One exposed leucine, ringed by acidic side chains, gives this site its character: a small greasy patch in a strongly negative surface. The target is the acyl carrier protein from Collimonas, and the chain shown may be only one domain of it. In this family, the serine just before that leucine typically carries the phosphopantetheine arm that holds the growing acyl chain. The binder is a nanobody. All the poses and verdicts below were computed, and none has been tested at the bench.

Target sequence: MSAADTTTIRIRERVLSILADELAHPGEPLDVYVPISALGADSLDAIELTMEVESELKISFSDDEWFAADMTAMQIVERVVAKVNAV

Starting nanobody sequence: QVQLVESGGGLVQAGGSLRLSCAASGFTISTYNSAWYRQAPGKEREWVAAILKSGGGTRYADSVKGRFTISRDNAKNTVYLQMNSLKPEDTAVYYCNVRNRRLRSGGVEYWGQGTQVTVSA

The predicted pose of the binder on its target:
Amino acid sequence: MSAADTTTIRIRERVLSILADELAHPGEPLDVYVPISALGADSLDAIELTMEVESELKISFSDDEWFAADMTAMQIVERVVAKVNAV
Amino acid sequence: QVQLVESGGGLVQAGGSLRLSCAASGFTISTYNSAWYRQAPGKEREWVAAILKSGGGTRYADSVKGRFTISRDNAKNTVYLQMNSLKPEDTAVYYCNVRNRRLRSGGVEYWGQGTQVTVSA
Repeated sequence: MSAADTTTIRIRERVLSILADELAHPGEPLDVYVPISALGADSLDAIELTMEVESELKISFSDDEWFAADMTAMQIVERVVAKVNAV
Repeated sequence: QVQLVESGGGLVQAGGSLRLSCAASGFTISTYNSAWYRQAPGKEREWVAAILKSGGGTRYADSVKGRFTISRDNAKNTVYLQMNSLKPEDTAVYYCNVRNRRLRSGGVEYWGQGTQVTVSA
């Protein structure tokens, strides 16, 4: 297990926590395999989640990297991990 | 009782500026994310700008980037939209939105009634 693998696990956990806080009822697991729109999110929710992740992780997404309501939580996590690993 | 009231709209010539205010009463905006939307005649309502409750970020639609600035003043319980370099295409009714996580127990979303902005050539 490399240091990069440990960091990736930490990032996944932090992102999933942010998403669960917005998209899941307390005490219920977040479904990470459906689009967040199926969980009730709209495009503004996706924009707000992008900004929450930027603030929490101290990173910045370009416009083409913003989250969208048709993305799954798993896809969002993968995008964030890719962003963190590129810096 | 809860209210959001927009103000500051009006008629302005192209190239001019306006500052919209969204004053909240009956609740404290410090725990809410906020956004501005607009709706031109015959068009769907479109998102314009958003600001997090934490103050950690702002985002803008491409059509207004560099010209509009969203801000908040928690002491005055108010969200602002500074609109500079206005164009006729910015003509619309502007709506304030606040959200405190719509999907959670106790979450709320409020909309204001809107304020008209008209930009003449």

Both chains are numbered sequentially from their first residue. The leucine is target L44, with D42, D45 and E48 close by. D21 and E22 lie to one side; I47, M51, E54, D63 and W66 form another acidic and greasy stretch. In the starting pose, binder A35 and Y37 packed against L44, while N33 in CDR1 hydrogen-bonded to E48. CDR2 and the adjoining framework covered the region around M51 and W66, and the arginines of CDR3 faced D21, D42 and D45. Each mutant below was compared with the parent, meaning the best design so far.

The first mutant was K53S/S105D. K53, in CDR2, had no steady contact with the target, and S105, late in CDR3, only brushed H25. Looking at K53S/S105D, the predicted binding verdict was neutral, so the parent stayed as it was. Neither new side chain gained a steady contact, and nearby R102 lost its links to G40, D42 and D45 in the model. The contacts do not explain why the ranking held despite that loss.

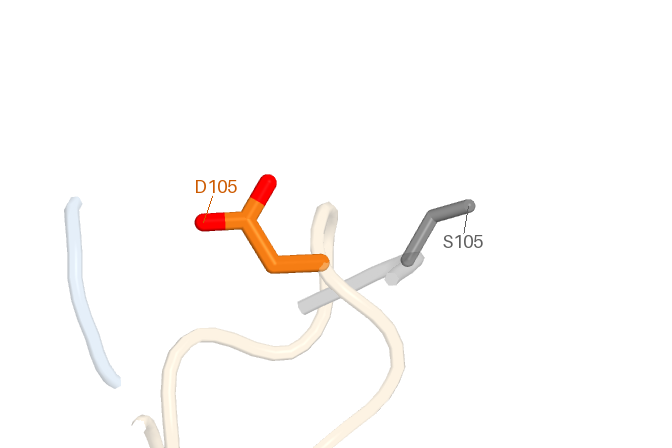
Close-up of S105D, with the old side chain in gray and the new one in orange; target residues would be blue, but none is close enough to be drawn. Throughout, dashed lines are the polar contacts of just the one model drawn; a bond that most other predictions lack is treated as absent in the text.

Next came I51M/S105E. I51 sits at the start of CDR2 and had no steady target contact; S105 was again the serine near H25. Taken on its own, the I51M/S105E mutant was predicted to bind the target more tightly than the parent, and it became the new parent. M51 of the binder came only marginally within reach of M51 of the target, and E105 made no steady contact. These contacts do not account for the gain, and the pair was never split, so neither substitution can claim it.

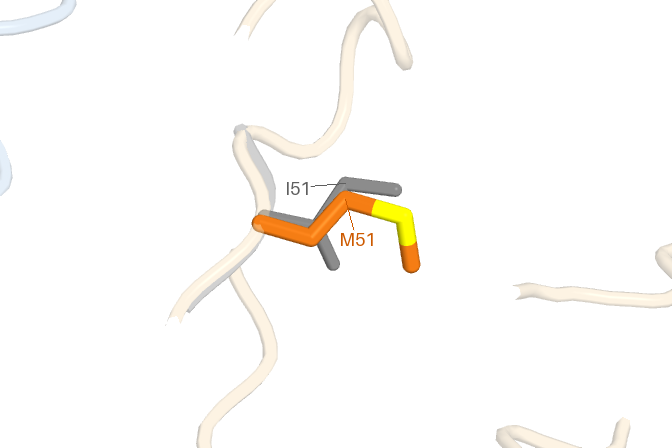
Close-up of I51M, with no target residue close enough to be drawn.

R99K changed the first arginine of CDR3. R99 formed salt bridges with D42 and D45 and also packed against L44, joining the acidic and greasy parts of the site. The complex between the target and the R99K mutant was predicted to bind far less tightly than the parent, which was kept. The model gave no trustworthy placement for K99, so its contacts cannot be read. Lysine keeps the positive charge, so charge alone was probably not enough; arginine's larger, flatter head group may matter here.

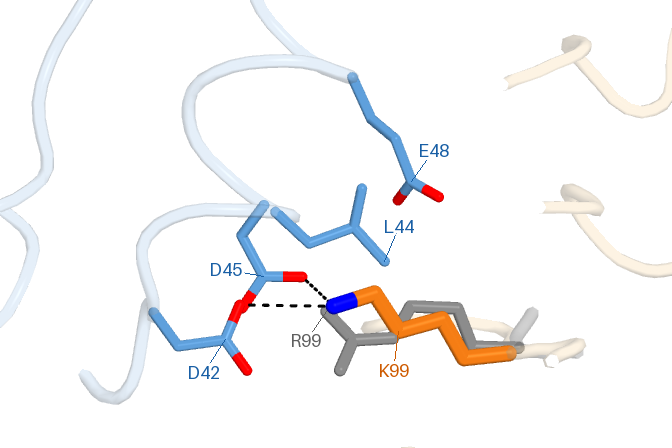
Close-up of R99K beside target residues D42, L44, D45 and E48.

R102K made the same kind of exchange further along CDR3. The side chain of R102 hydrogen-bonded to the backbone of G40 and formed salt bridges with D42 and D45. With R102K made, recognition of the target was predicted to deteriorate, and the parent remained. K102 turned instead to D21, packing there and hydrogen-bonding to its backbone, while R101 swapped its salt bridge with D21 for one with D45. A likely reason is that lysine, with fewer hydrogen-bonding groups, could not hold both the acids and G40.

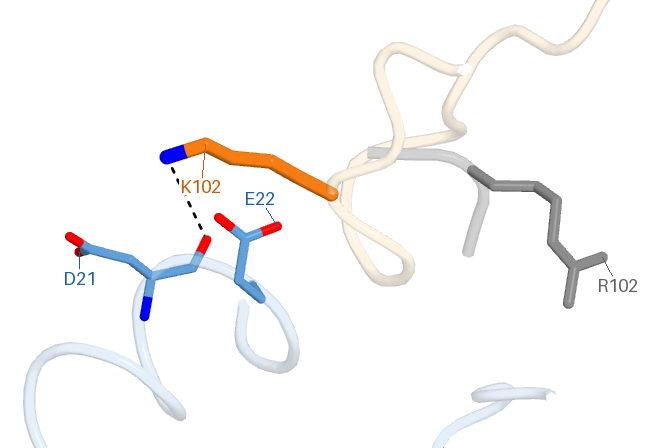
Close-up of R102K near target residues D21 and E22, with the old binder laid onto the new pose.

N33D moved to CDR1, where N33 packed against E48 and hydrogen-bonded to it. With N33D applied to the binder, binding was predicted to go down sharply, so the parent was retained. D33 still lay against E48, but now as one negative charge beside another, and A35 and Y37 both lost their packing on L44. Repulsion between the two acids probably contributed.

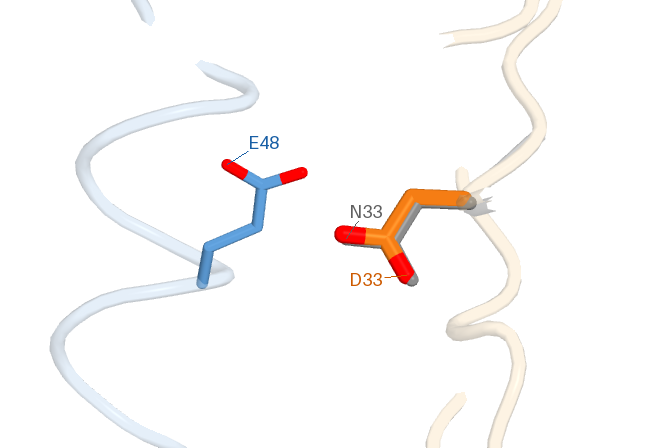
Close-up of N33D facing target residue E48, with the old binder laid onto the new pose.

N33L tested a greasy side chain at the same place, again replacing the asparagine that hydrogen-bonded to E48. Looking at N33L, the predicted binding verdict was unfavorable, though less severely so than for N33D, and the parent was unchanged. L33 packed on both L44 and E48, gaining a greasy neighbor. That apparently did not repay the lost hydrogen bond, since leucine has no polar group to offer the acid.

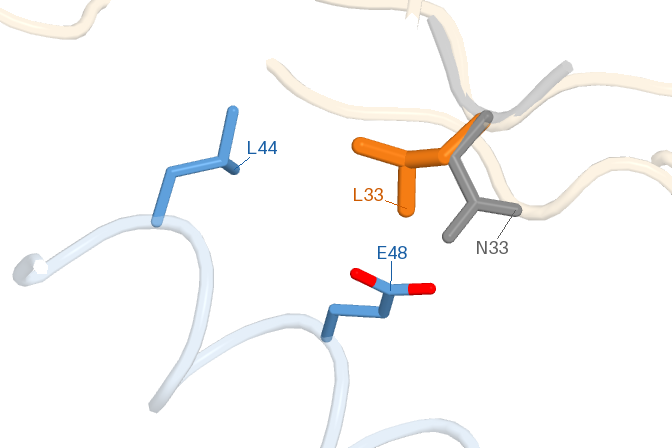
Close-up of N33L beside target residues L44 and E48.

R59L altered the end of CDR2. R59 packed on I47, M51 and W66, formed salt bridges with E54 and D63, and hydrogen-bonded through its side chain to the backbone of F61. Taken alone, the R59L mutant was predicted to bind the target much less tightly than the parent, which stayed in place. L59 kept all three packing contacts but none of the polar ones. The loss of positive charge beside E54 and D63 is the plainest explanation, although contacts in CDR3 shifted too.

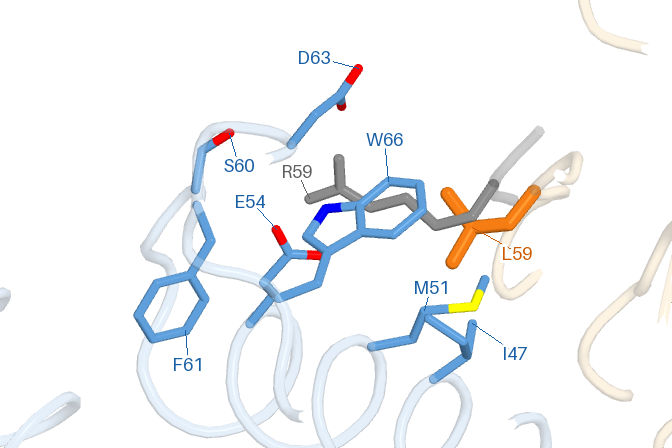
Close-up of R59L among target residues I47, M51, E54, S60, F61, D63 and W66.

E105R returned to the glutamate carried forward in CDR3, which had no steady target contact. The complex between the target and the E105R mutant was predicted to bind less tightly than the parent, so the glutamate stayed. R105 did find a contact, packing on P26. Meanwhile R101 moved from D21 to E48, and R102 lost its hold on D42 and the backbone of G40. An extra positive charge may have competed with the neighboring arginines for the same acids.

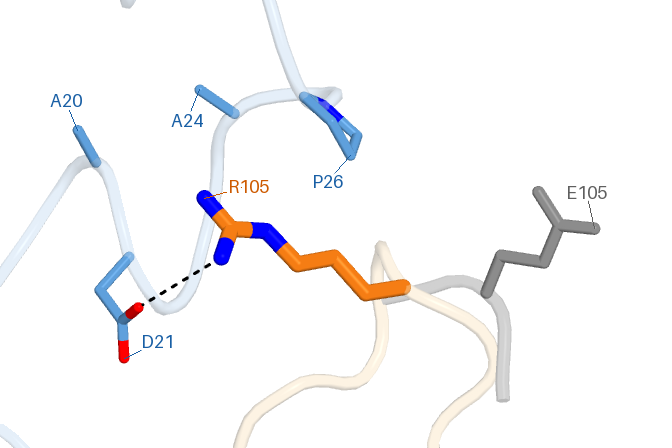
Close-up of E105R near target residues A20, D21, A24 and P26.

R101Y replaced the CDR3 arginine that formed a salt bridge with D21. With R101Y made, recognition of the target was predicted to deteriorate, and the parent was kept. Y101 came only loosely near E22 and D45, and neighboring R102 lost its contacts with G40, D42 and D45. Tyrosine is aromatic and uncharged, so it could not replace the salt bridge to D21.

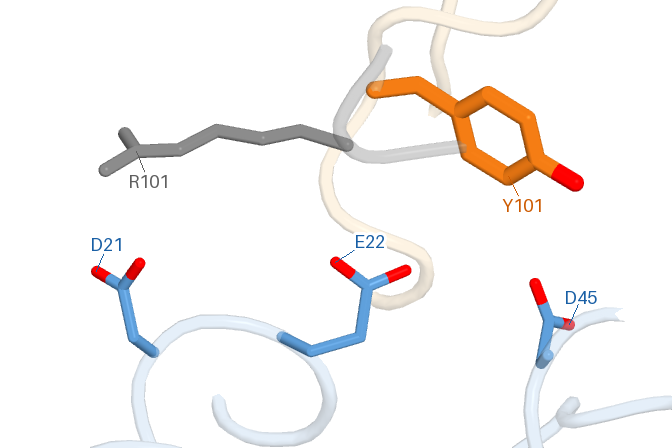
Close-up of R101Y beside target residues D21, E22 and D45.

A35I enlarged a small CDR1 side chain that packed directly on L44. With A35I applied to the binder, binding was predicted to go down sharply, and the alanine was retained. I35 still packed on L44, so the greasy contact itself survived. What disappeared lay elsewhere: R101 lost its salt bridge with D21, and R102 lost both D42 and the backbone of G40. The bulkier side chain may have pushed the loops out of register.

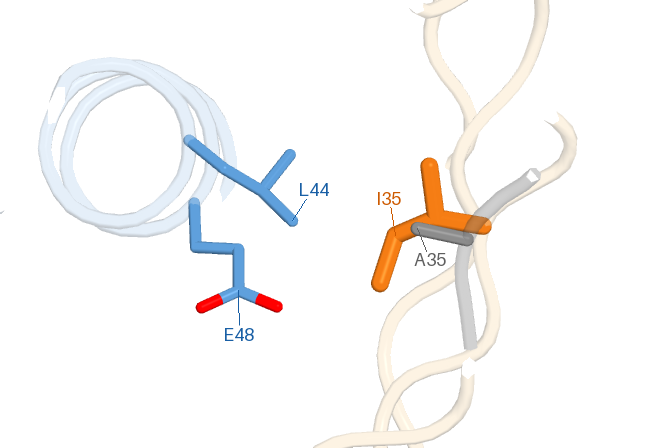
Close-up of A35I beside target residues L44 and E48.

R102T again replaced the arginine that bridged D42 and D45 and hydrogen-bonded to the backbone of G40, this time with a short, neutral residue. Looking at R102T, the predicted binding verdict was unfavorable, and the parent stood. T102 came only loosely near D21 and E22. Threonine has neither the charge nor the length to replace those salt bridges, which probably explains the drop.

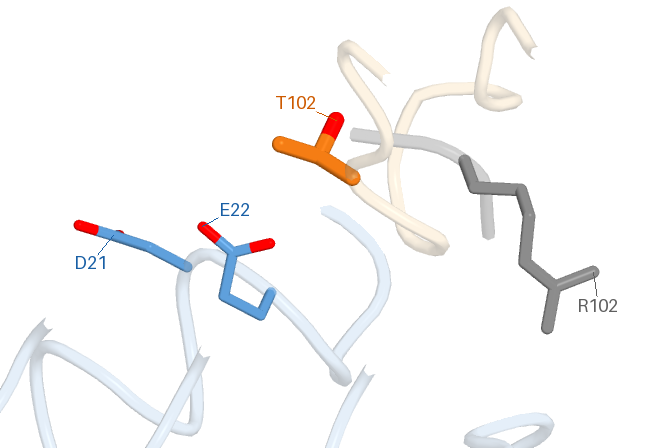
Close-up of R102T near target residues D21 and E22, with the old binder laid onto the new pose.

R101S/R102F changed two neighboring arginines together: R101, paired with D21, and R102, paired with D42 and D45. Taken as a pair, the R101S/R102F mutant was predicted to bind the target much less tightly than the parent, which was kept. S101 made no steady contact, whereas F102 packed on E22, D45 and L49. R104 shifted toward L23 and A24. Removing two positive charges from an acidic surface likely hurt, but the pair does not show how much each substitution cost.

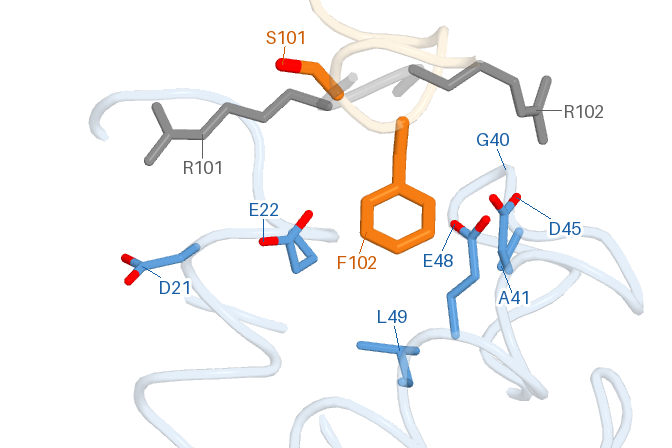
Close-up of R102F and R101S among target residues D21, E22, G40, A41, D45, E48 and L49.

G57H put a side chain on a CDR2 glycine that had only brushed M51. The complex between the target and the G57H mutant was predicted to bind more tightly than the parent, and H57 was carried forward. The histidine packed on M51, E54 and S55 and hydrogen-bonded to E54. It plausibly helped by filling space that glycine had left open while offering a polar group to an acid.

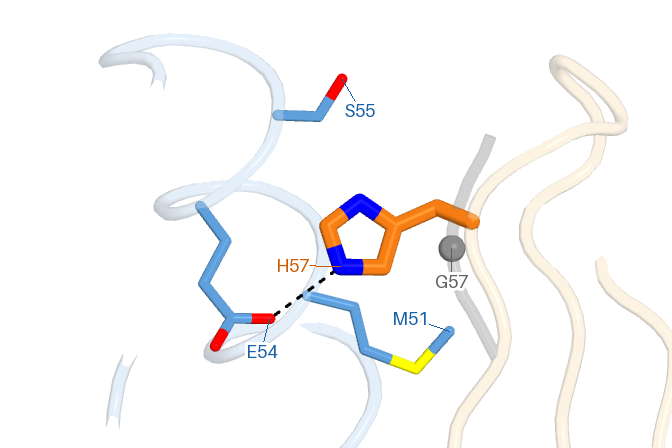
Close-up of G57H beside target residues M51, E54 and S55.

N33R/R99Q changed CDR1 and CDR3 at once. In the current parent, N33 packed on E48, while R99 bridged D42 and D45 and packed on L44. With both substitutions made, recognition of the target was predicted to deteriorate badly, and the parent was unchanged. Neither R33 nor Q99 could be placed reliably, so no new contacts can be described. Glutamine's lack of charge beside D42 and D45 may be part of the cause, but the double change cannot isolate it.

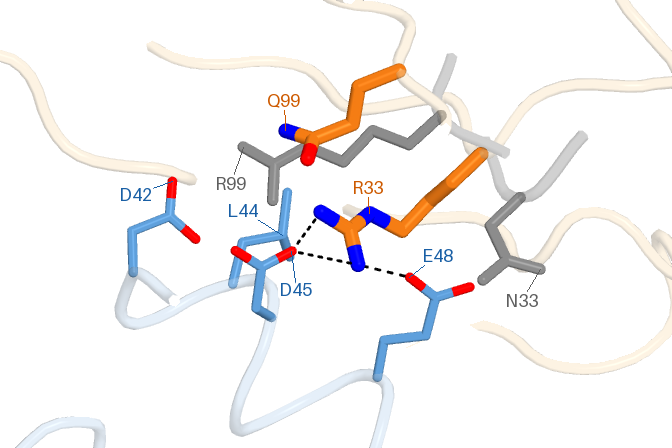
Close-up of N33R and R99Q near target residues D42, L44, D45 and E48.

R59K revisited the end of CDR2. In the current parent, R59 packed on M51 and W66 and formed a salt bridge with E54. With R59K applied to the binder, binding was predicted to go up, so K59 joined the parent. Lysine kept the bridge to E54 and packed on I47, T50, M51 and W66. It probably suited the spot by pairing a positive charge with a long, greasy stem.

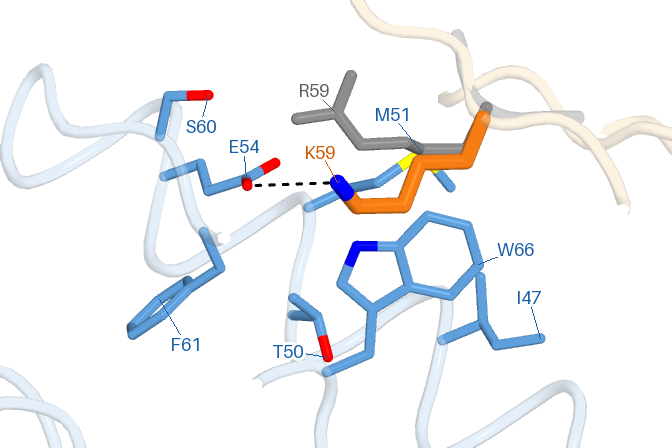
Close-up of R59K among target residues I47, T50, M51, E54, S60, F61 and W66.

K59F/R99K replaced that lysine, with its E54 bridge and its packing, and also R99, with its links to D42, D45 and L44. Looking at K59F/R99K, the predicted binding verdict was strongly unfavorable, and the parent was kept. Neither F59 nor K99 had a dependable position. R99K alone had already been predicted to be far worse, so the separate effect of K59F remains unknown; phenylalanine would, however, bring no charge to E54.

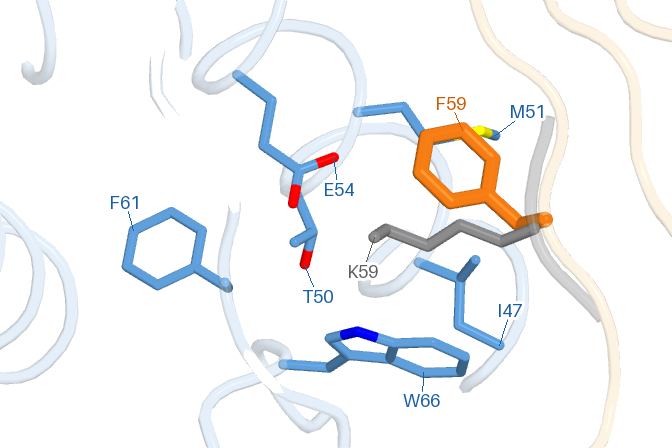
Close-up of K59F, laid onto the earlier design's pose, near target residues I47, T50, M51, E54, F61 and W66.

The overall best was therefore the parent carrying I51M, S105E, G57H and R59K, predicted to bind far better than the starting nanobody, with a confidently modelled interface.

Final nanobody sequence: QVQLVESGGGLVQAGGSLRLSCAASGFTISTYNSAWYRQAPGKEREWVAAMLKSGGHTKYADSVKGRFTISRDNAKNTVYLQMNSLKPEDTAVYYCNVRNRRLREGGVEYWGQGTQVTVSA

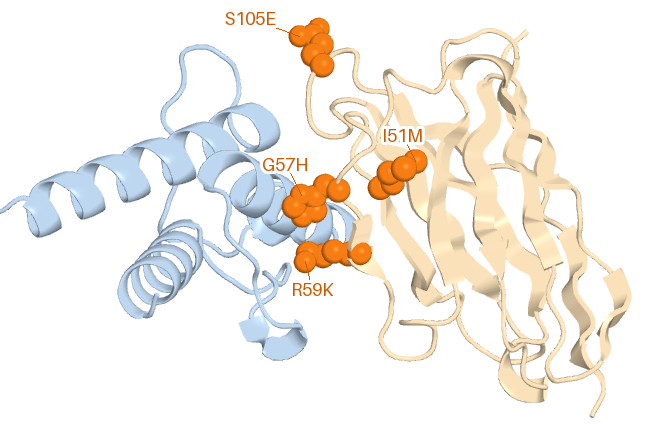
The whole final complex, with the target in pale blue, the binder in pale orange, and the side chains that differ from the start as orange spheres.

Taken together, the predictions favor a binder that answers the target's acids with well-placed positive charge while keeping a close fit around L44. In CDR3, arginine is favored at 99 and 102, facing D42 and D45: lysine fared worse at both, even though it keeps the charge. Arginine is also favored over tyrosine at 101, opposite D21. At 105, glutamate did better than arginine, but its own contribution to the earlier gain was never separated from that of I51M.

In CDR1, position 33 calls for a neutral, polar side chain such as asparagine beside E48. Aspartate and leucine both fared worse; arginine was tried only alongside R99Q, so its own effect is unresolved. Position 35 favors a small residue against L44, since isoleucine was predicted to cost a great deal.

In CDR2, position 57 rewards a side chain that can both pack on M51 and hydrogen-bond to E54, as histidine does. Position 59 wants a positive charge for E54 on a stem long enough to pack along I47, M51 and W66; lysine was favored over arginine, and leucine was poor. The main things to avoid are negative charge beside E48, bulk at 35, and greasy or neutral replacements for the basic residues that face the acids.